# Antibody Fv edits against an importin N-terminal domain-containing protein

Target sequence: MASVSKSSGGADTMMWQPQEDGVREICSLLQKQISPNSPLIWCRQQLQHFSQLPDFNNYLAYIIARAQGISVEIRQAAGLLLKNNLKSAYRLTSHSFQQYIKSEMLHSLGASNRHIRSTVGGVISVVVQQGGIVGWPELLQALVQCMDSNDLNHMEGAMDISITIT

Starting Fv: VH: QITLKESGPTLVKPTQTLTLTCTFSGFPLNIPFVAYSWIRQPPGKALEWLASISSGDKKDNNPSLKSRLTVTKDTSKNQVVLTMTNMDPVDTATYYCARLLMTVGAGRYFDVWGQGTLVTVSS VL: DIQMTQSPSSLSTSVGDRVTITCRASQGIYKYVAWYQQKPGKAPKLLIYAASTLQSGVASRFSGSGSGTDFTFTISSLQPEDVATYFCQQALVYPLTFGQGTKLEIK

Folding the sequences together gives this model.
Amino acid sequence: MASVSKSSGGADTMMWQPQEDGVREICSLLQKQISPNSPLIWCRQQLQHFSQLPDFNNYLAYIIARAQGISVEIRQAAGLLLKNNLKSAYRLTSHSFQQYIKSEMLHSLGASNRHIRSTVGGVISVVVQQGGIVGWPELLQALVQCMDSNDLNHMEGAMDISITIT
Amino acid sequence: QITLKESGPTLVKPTQTLTLTCTFSGFPLNIPFVAYSWIRQPPGKALEWLASISSGDKKDNNPSLKSRLTVTKDTSKNQVVLTMTNMDPVDTATYYCARLLMTVGAGRYFDVWGQGTLVTVSS
Amino acid sequence: DIQMTQSPSSLSTSVGDRVTITCRASQGIYKYVAWYQQKPGKAPKLLIYAASTLQSGVASRFSGSGSGTDFTFTISSLQPEDVATYFCQQALVYPLTFGQGTKLEIK
């Protein structure tokens, strides 16, 4: 995995960045949750503790979008949890964190793995359902750009999202 | 430069309500992973977290004192106010405000503290 | 509530010595512990968060380690300005709780 920068200077830096230890902890819990013979109640309780922290969904977005060296199964699990959380949490999420999540999802439209692409599309659909298409003009431009590309992954991702949000 | 400063009375009689104000400067109040907290320290004793209010107005109170504590925030004045009812001599302590950082990577910890104000509760 | 039990309660040692302070959580808190220094009459100052991460501007002689329930704070070579009380804090869940402190003195 490429190293993840820690937040510097405390809360006054304005830009949220993932910390390596946070990514590792969440990935470890997601791995245990999907593994056979895992203590599922314990895993659920630990994820619930982390979910109360304001940047938890940012970590989920980071993991599905960018985490190198993390299995497709863990990345997909992060994205599915993010999708589910945002159904109730998106409107309660600060504008800056909404922007981060949107940015990571747009970055991932053309992911090479189809399960990641599909899961990202699902998150995007929830964000549109919660915030409206008018509140996300960058999505429309990104979809047009993906439909005009020579990259099959971007074209399929954009088509799936366009069908889902219509 | 980030600064926090507590203000309010230094002497309170038993049963009275304490109101303390924390004034913040040097950082915006709308940072989503920040909360503003009150902690007290009786002379020679451990620190005790009292209450926090997040930038999104989520409030968390120490359950041992929950009915006595109210925390509010006035973003136009860069202020956070603690109200603590029914003061008793055992509540004599130095009261601090502090900035709480809340992240998955590091949990909940206090990176900047005010200088503190001693509040004595006596008849 | 998660209790933090800190030891020793006081410690007297010489300039240049290695100082070790421990903190035990009543239940697992991963690496979510912070360490503070409080000089007499002053507010606490954050030294370490996430068990081992040094706060910006803090001297490199301070370090921390541990995970789960057992945590260690170390000063590699004690300096005269390090006379203070040191506290651990569990950083996982509310209510946030502190160790009772370790008073560090120089012989």

The target was an importin N-terminal domain-containing protein from Mesangiospermae, possibly a single domain of it. Numbering is sequential along each chain. Antibody residues are marked heavy or light, and all others belong to the target.

In the starting model, heavy Val104 of CDR-H3 sat among Gly22, Ile26, Phe50, Leu53, Asp55, Phe56 and Tyr59, with a backbone hydrogen bond to Asp55. Heavy Met102 and heavy Arg108 met loop residues Pro54 and Leu53, respectively. CDR-H1 reached Met14, Ser94 and Phe97, while the light chain faced the helical residues Asp21, Glu25, Gln46, His49 and Phe50.

All structures and outcomes came from computational prediction, and none was measured in an assay.

## Heavy Phe33 to Glu

Changing heavy Phe33 to Glu was computed to be strongly favorable, and this candidate became the incumbent. Both side chains touched Phe97 from CDR-H1. The pose shifted, separating heavy Ile31 from Met14 and heavy Val104 from Phe50. These contacts did not explain so large a gain.

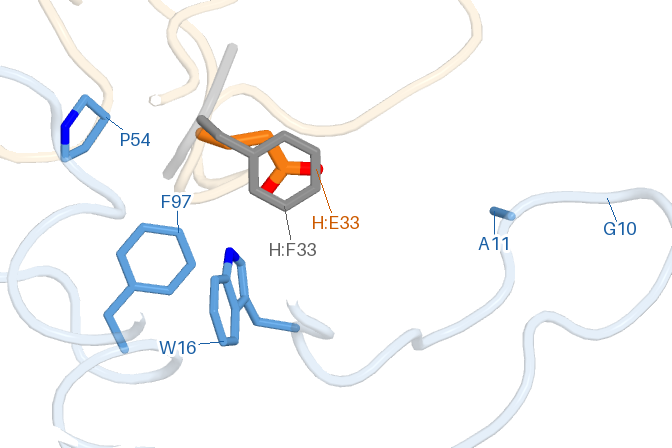
Heavy Phe33 (gray) to Glu (orange), with target residues including Trp16, Pro54 and Phe97 in blue. Throughout, dashed lines are the polar contacts of just the one model drawn; only those that persist from model to model count as bonds in the text.

## Heavy Thr103 to Trp

Heavy Thr103 to Trp was expected to reduce affinity and was dropped. The CDR-H3 threonine had only grazed Leu53 and Asp55, whereas tryptophan lay against Trp16 in an altered pose. Accommodating the large indole may have cost more than the aromatic contact returned.

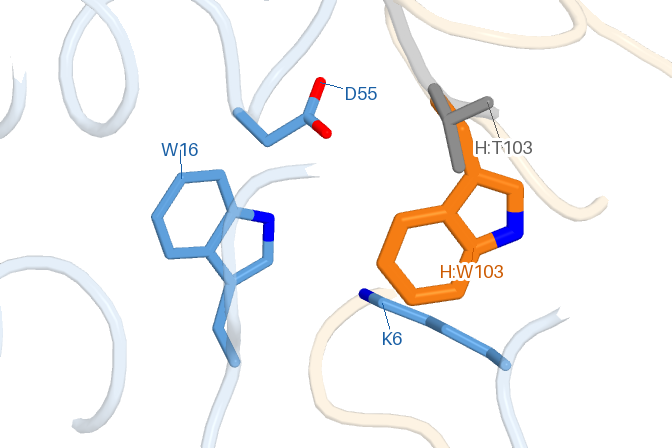
Heavy Thr103 to Trp, with target Lys6, Trp16 and Asp55.

## Heavy Gly56 to Gln

Heavy Gly56 to Gln was expected to enhance affinity and was carried forward. Glycine had made no stable contact from this CDR-H2 position. Glutamine reached Leu92 and Ser94, suggesting that its length usefully extended the interface.

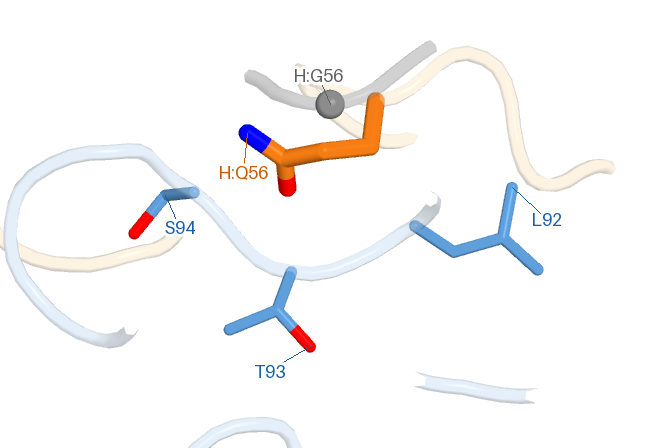
Heavy Gly56 to Gln, with target Leu92, Thr93 and Ser94.

## Light Tyr30 to His

Replacing light Tyr30 with His was computed to be neutral, so the incumbent stood. The CDR-L1 tyrosine had contacted Glu25, Trp42, Gln46 and Phe50, hydrogen bonding to Gln46. In a shifted pose, histidine kept Trp42 and hydrogen bonded to both Glu25 and Gln46. The added polar interaction may have offset the lost packing.

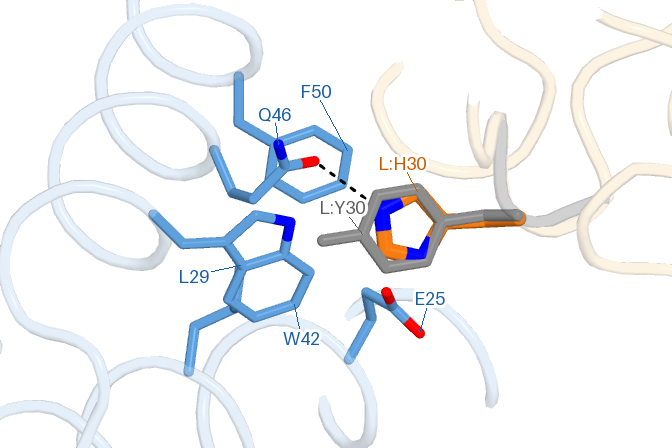
Light Tyr30 to His, with target Glu25, Trp42, Gln46 and Phe50.

## Heavy Pro28 to Gly

Heavy Pro28 to Gly left predicted affinity about the same and was not kept. Neither residue engaged the target consistently from CDR-H1. As the pose moved, Phe50 gained contact with heavy Val104 and lost it with light Tyr30, perhaps an even exchange.

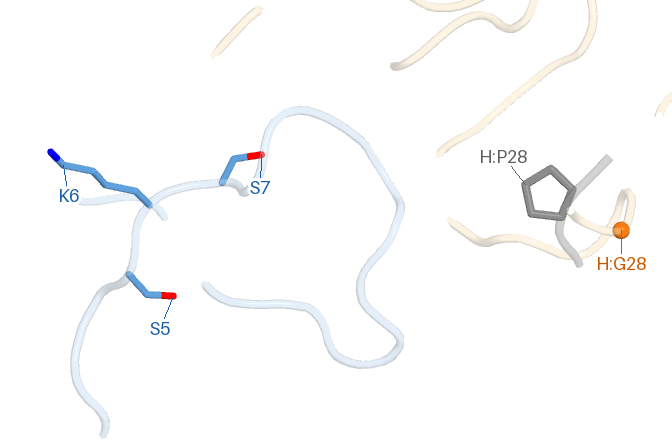
Heavy Pro28 to Gly, with target Ser5, Lys6 and Ser7.

## Light Tyr30 to Asn

No appreciable change was computed for light Tyr30 to Asn, and tyrosine stayed. Asparagine replaced the ring's packing and its Gln46 hydrogen bond with a hydrogen bond to Glu25. The pose shifted, and the salt bridge between light Lys31 and Asp21 disappeared. An aromatic ring thus seemed dispensable when a hydrogen-bonding side chain took its place.

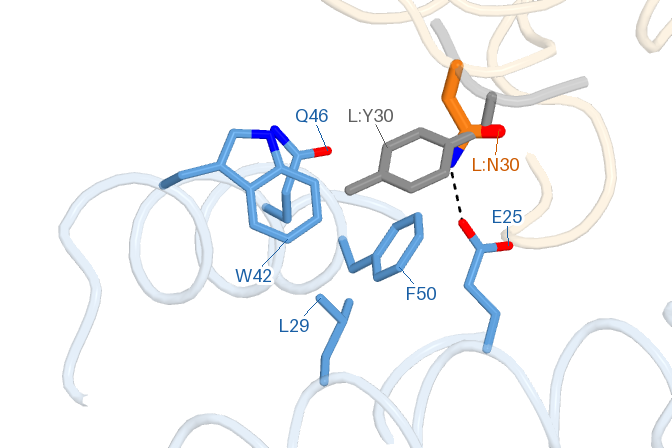
Light Tyr30 to Asn, with target Glu25, Trp42, Gln46 and Phe50.

## Heavy Gly105 to Ala

Heavy Gly105 to Ala was computed to be favorable and entered the incumbent. Glycine had only brushed Gln19 and Tyr59. Alanine rested against Gln19, and neighboring heavy Val104 regained Phe50. The methyl group may have filled a small gap or steadied CDR-H3, since alanine allows fewer backbone conformations than glycine.

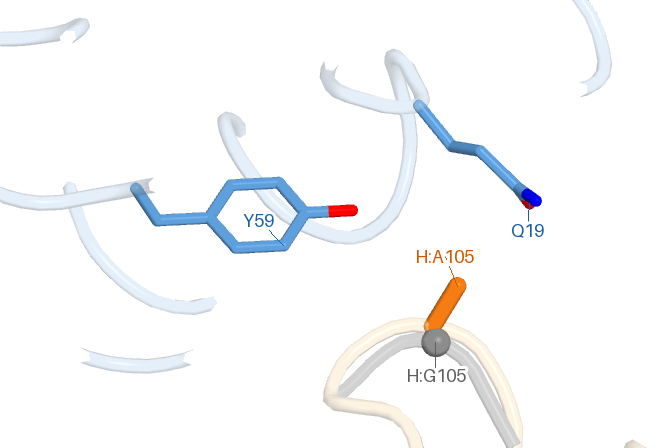
Heavy Gly105 to Ala, with target Gln19 and Tyr59.

## Heavy Pro32 to Phe

The candidate carrying heavy Pro32 to Phe was computed to be unfavorable and was set aside. Proline had fitted against Ser94 and Phe97, but phenylalanine met Trp16 instead. In the new pose, heavy Ile31 recovered Met14 and heavy Glu33 no longer lay near the like-charged Asp55. Neither change apparently made up for losing the proline's fit or rigidity.

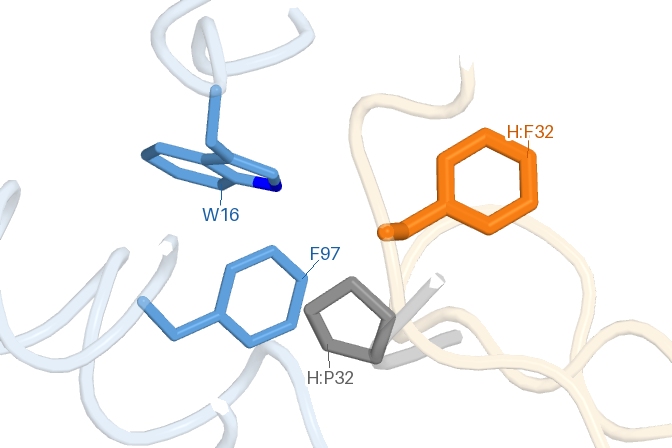
Heavy Pro32 to Phe, with the old binder overlaid on the new pose beside target Trp16 and Phe97.

## Light Val93 to Pro

Light Val93 to Pro was expected to have little effect on affinity and was not adopted. Both compact, nonpolar residues touched His49 from CDR-L3, which probably made them interchangeable. Elsewhere, heavy Gln56 regained a lapsed contact with Leu92, and heavy Glu33 moved clear of Asp55.

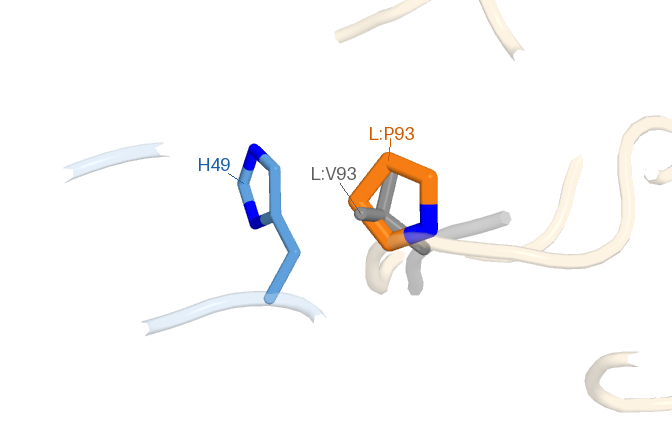
Light Val93 to Pro, with target His49.

## Heavy Glu33 to Trp

Heavy Glu33 to Trp was computed to be neutral, leaving the incumbent in place. Tryptophan retained Phe97, added Met15 and Trp16, and removed the negative charge near Asp55. The contacts did not reveal why these apparent advantages brought no gain.

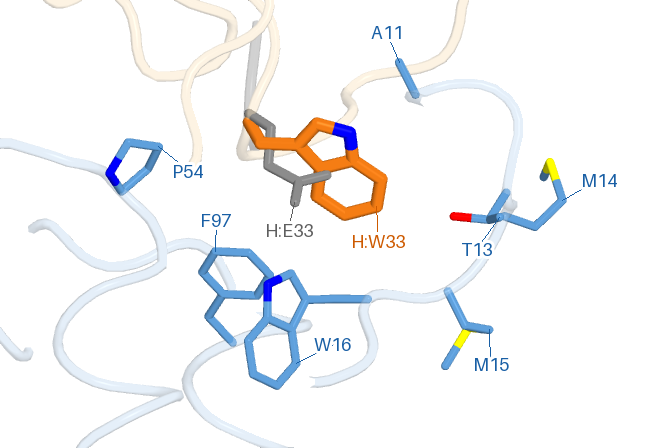
Heavy Glu33 to Trp, with target residues including Met15, Trp16 and Phe97.

## Heavy Met102 to Tyr

Heavy Met102 to Tyr was expected to reduce affinity sharply and was rejected. Methionine had lain against Pro54, and tyrosine touched both Pro54 and Leu53. Despite that wider reach, a rigid ring with a polar hydroxyl may have suited this nonpolar stretch of loop less well than flexible methionine.

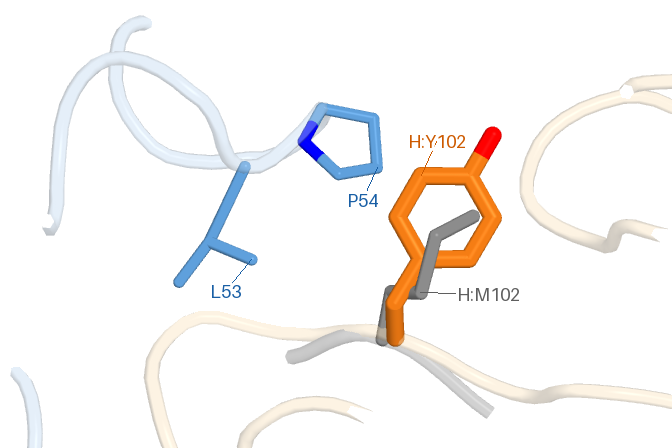
Heavy Met102 to Tyr, with target Leu53 and Pro54.

## Heavy Gln56 to His, heavy Lys58 to Tyr and heavy Val104 to Gln

Together, heavy Gln56 to His, heavy Lys58 to Tyr and heavy Val104 to Gln were computed to be strongly unfavorable, and none was kept. Heavy His56 preserved the Ser94 contact, and heavy Tyr58 reached Leu92 where lysine had skimmed Gln52. Heavy Gln104 retained Ile26, Phe50, Tyr59 and the backbone hydrogen bond, but lost packing with Gly22, Leu53, Asp55 and Phe56.

Elsewhere, heavy Pro32 left Ser94 and Phe97, heavy Glu33 drew away from Asp55, and light Tyr32 gained a hydrogen bond to Glu25. A polar amide in a largely hydrophobic pocket was a plausible cause of the decline, although no edit was tested alone.

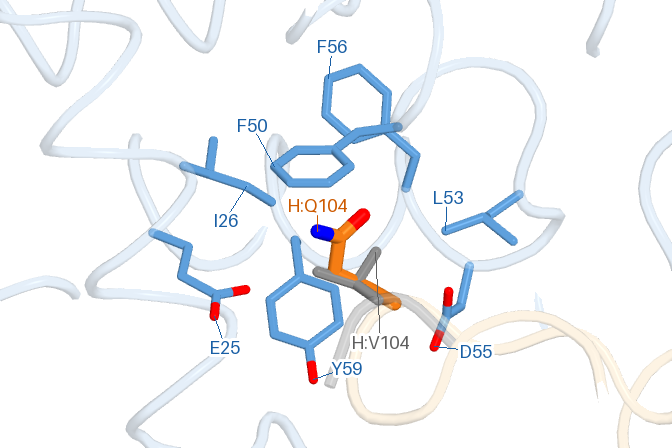
Heavy Val104 to Gln, with target residues including Ile26, Phe50, Asp55, Phe56 and Tyr59.

## Heavy Glu33 to Leu

Predicted affinity held steady with heavy Glu33 to Leu, so glutamate remained. Leucine contacted Pro54, Asp55 and Phe97 without the charge conflict. Acidic, aliphatic and aromatic residues had now performed alike here, leaving the disadvantage of the original phenylalanine unexplained.

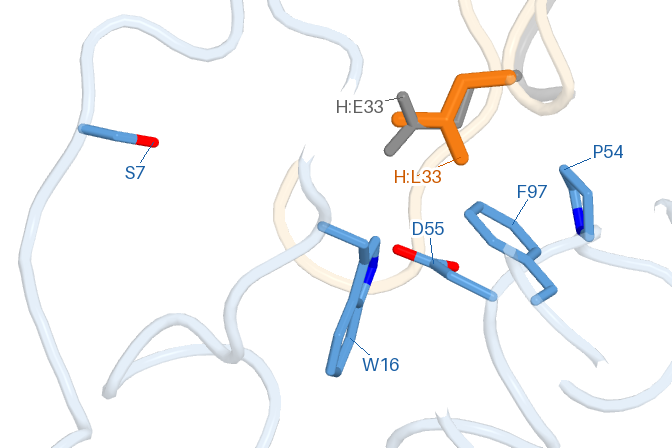
Heavy Glu33 to Leu, with target residues including Pro54, Asp55 and Phe97.

## Heavy Gly107 to Leu

Heavy Gly107 to Leu was computed to make little difference and was not retained. The CDR-H3 glycine had scarcely reached Leu53, whereas leucine settled against both Leu53 and Phe50. Light Leu92 gained His49, but heavy Val104 lost Leu53, so packing may have been redistributed more than improved.

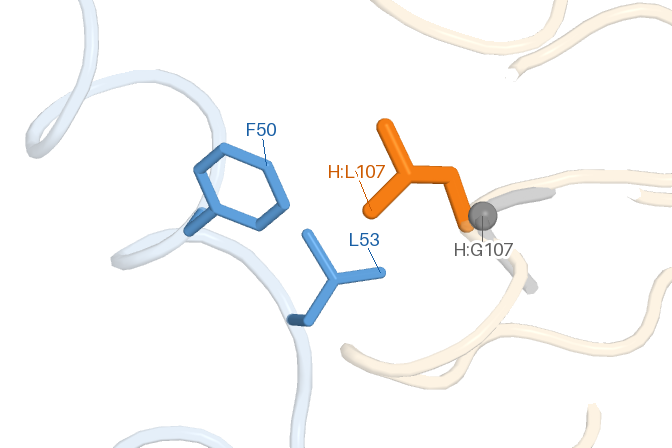
Heavy Gly107 to Leu, with target Phe50 and Leu53.

## Heavy Arg108 to Trp

A large reduction in affinity was expected from heavy Arg108 to Trp, and the incumbent kept arginine. Both residues touched Leu53, so the contacts offered no explanation. The broad indole may have fitted less well than arginine's flexible, charged side chain.

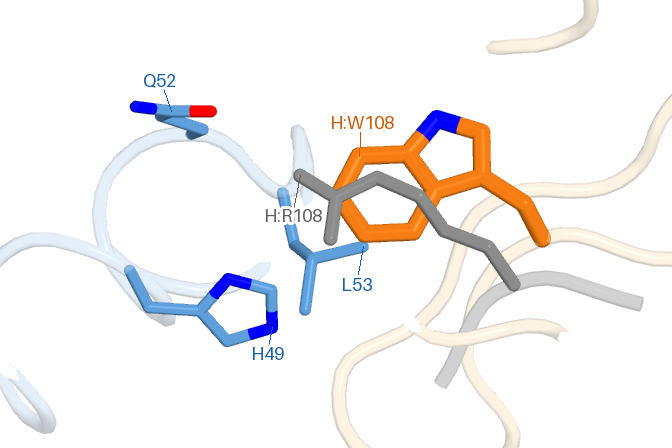
Heavy Arg108 to Trp, with target His49, Gln52 and Leu53.

## Heavy Ala106 to Arg, light Lys31 to Tyr and light Leu92 to Phe

Combining heavy Ala106 to Arg, light Lys31 to Tyr and light Leu92 to Phe was expected to enhance affinity, and all three were adopted. Heavy position 106 made no stable target contact before or after. Light Tyr31 exchanged the lysine's Asp21 salt bridge for packing against Glu25. Light Phe92 engaged His49 and Phe50, where leucine had made no lasting contact. Aromatic coverage of these helices may have helped, but the pose also shifted and no single edit could be credited.

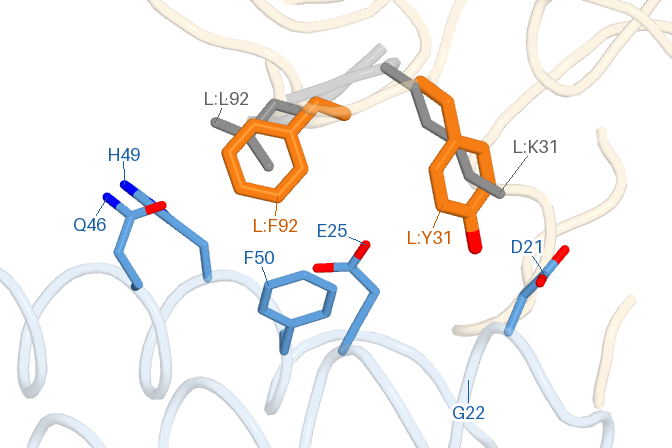
Light Lys31 to Tyr and light Leu92 to Phe, with target residues including Asp21, Glu25, His49 and Phe50.

## Final design and target preferences

The last candidate was the best overall, computed to be far more favorable than the start, with a confidently predicted interface. It carried heavy Glu33, Gln56, Ala105 and Arg106, together with light Tyr31 and Phe92.

Final Fv: VH: QITLKESGPTLVKPTQTLTLTCTFSGFPLNIPEVAYSWIRQPPGKALEWLASISSQDKKDNNPSLKSRLTVTKDTSKNQVVLTMTNMDPVDTATYYCARLLMTVARGRYFDVWGQGTLVTVSS VL: DIQMTQSPSSLSTSVGDRVTITCRASQGIYYYVAWYQQKPGKAPKLLIYAASTLQSGVASRFSGSGSGTDFTFTISSLQPEDVATYFCQQAFVYPLTFGQGTKLEIK

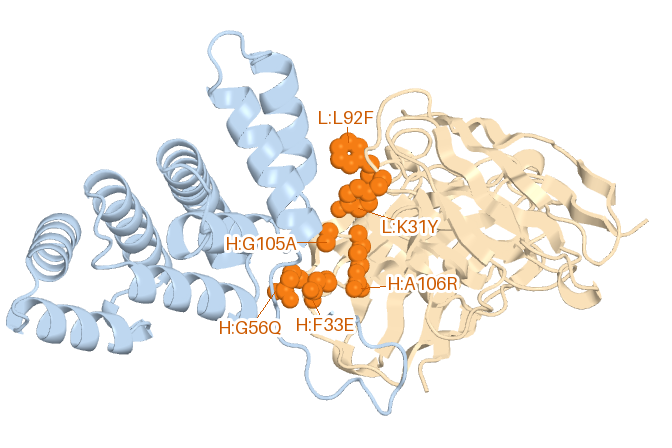
The final complex, with the target pale blue, the binder pale orange and side chains that differ from the start as orange spheres.

The predictions favored a CDR-H3 with compact, nonpolar heavy Val104 in the pocket lined by Ile26, Phe50, Leu53, Phe56 and Tyr59, holding a backbone hydrogen bond to Asp55. Around it they favored small heavy Ala105 against Gln19, and flexible heavy Met102 and heavy Arg108 over Pro54 and Leu53. The Ser94 and Phe97 patch was best served by heavy Pro32 and a side chain with some reach, such as glutamine, at heavy position 56. On the helical face, aromatic light Tyr31 and light Phe92 were favored as a set with heavy Arg106.

The models tolerated Glu, Trp or Leu at heavy position 33, hydrogen-bonding Tyr, His or Asn at light position 30, and Val or Pro at light position 93. They disfavored Phe at heavy position 33, the bulky aromatics tried at heavy positions 32, 102, 103 and 108, and possibly a polar residue at heavy position 104. Extra contacts alone did not reliably improve predicted affinity.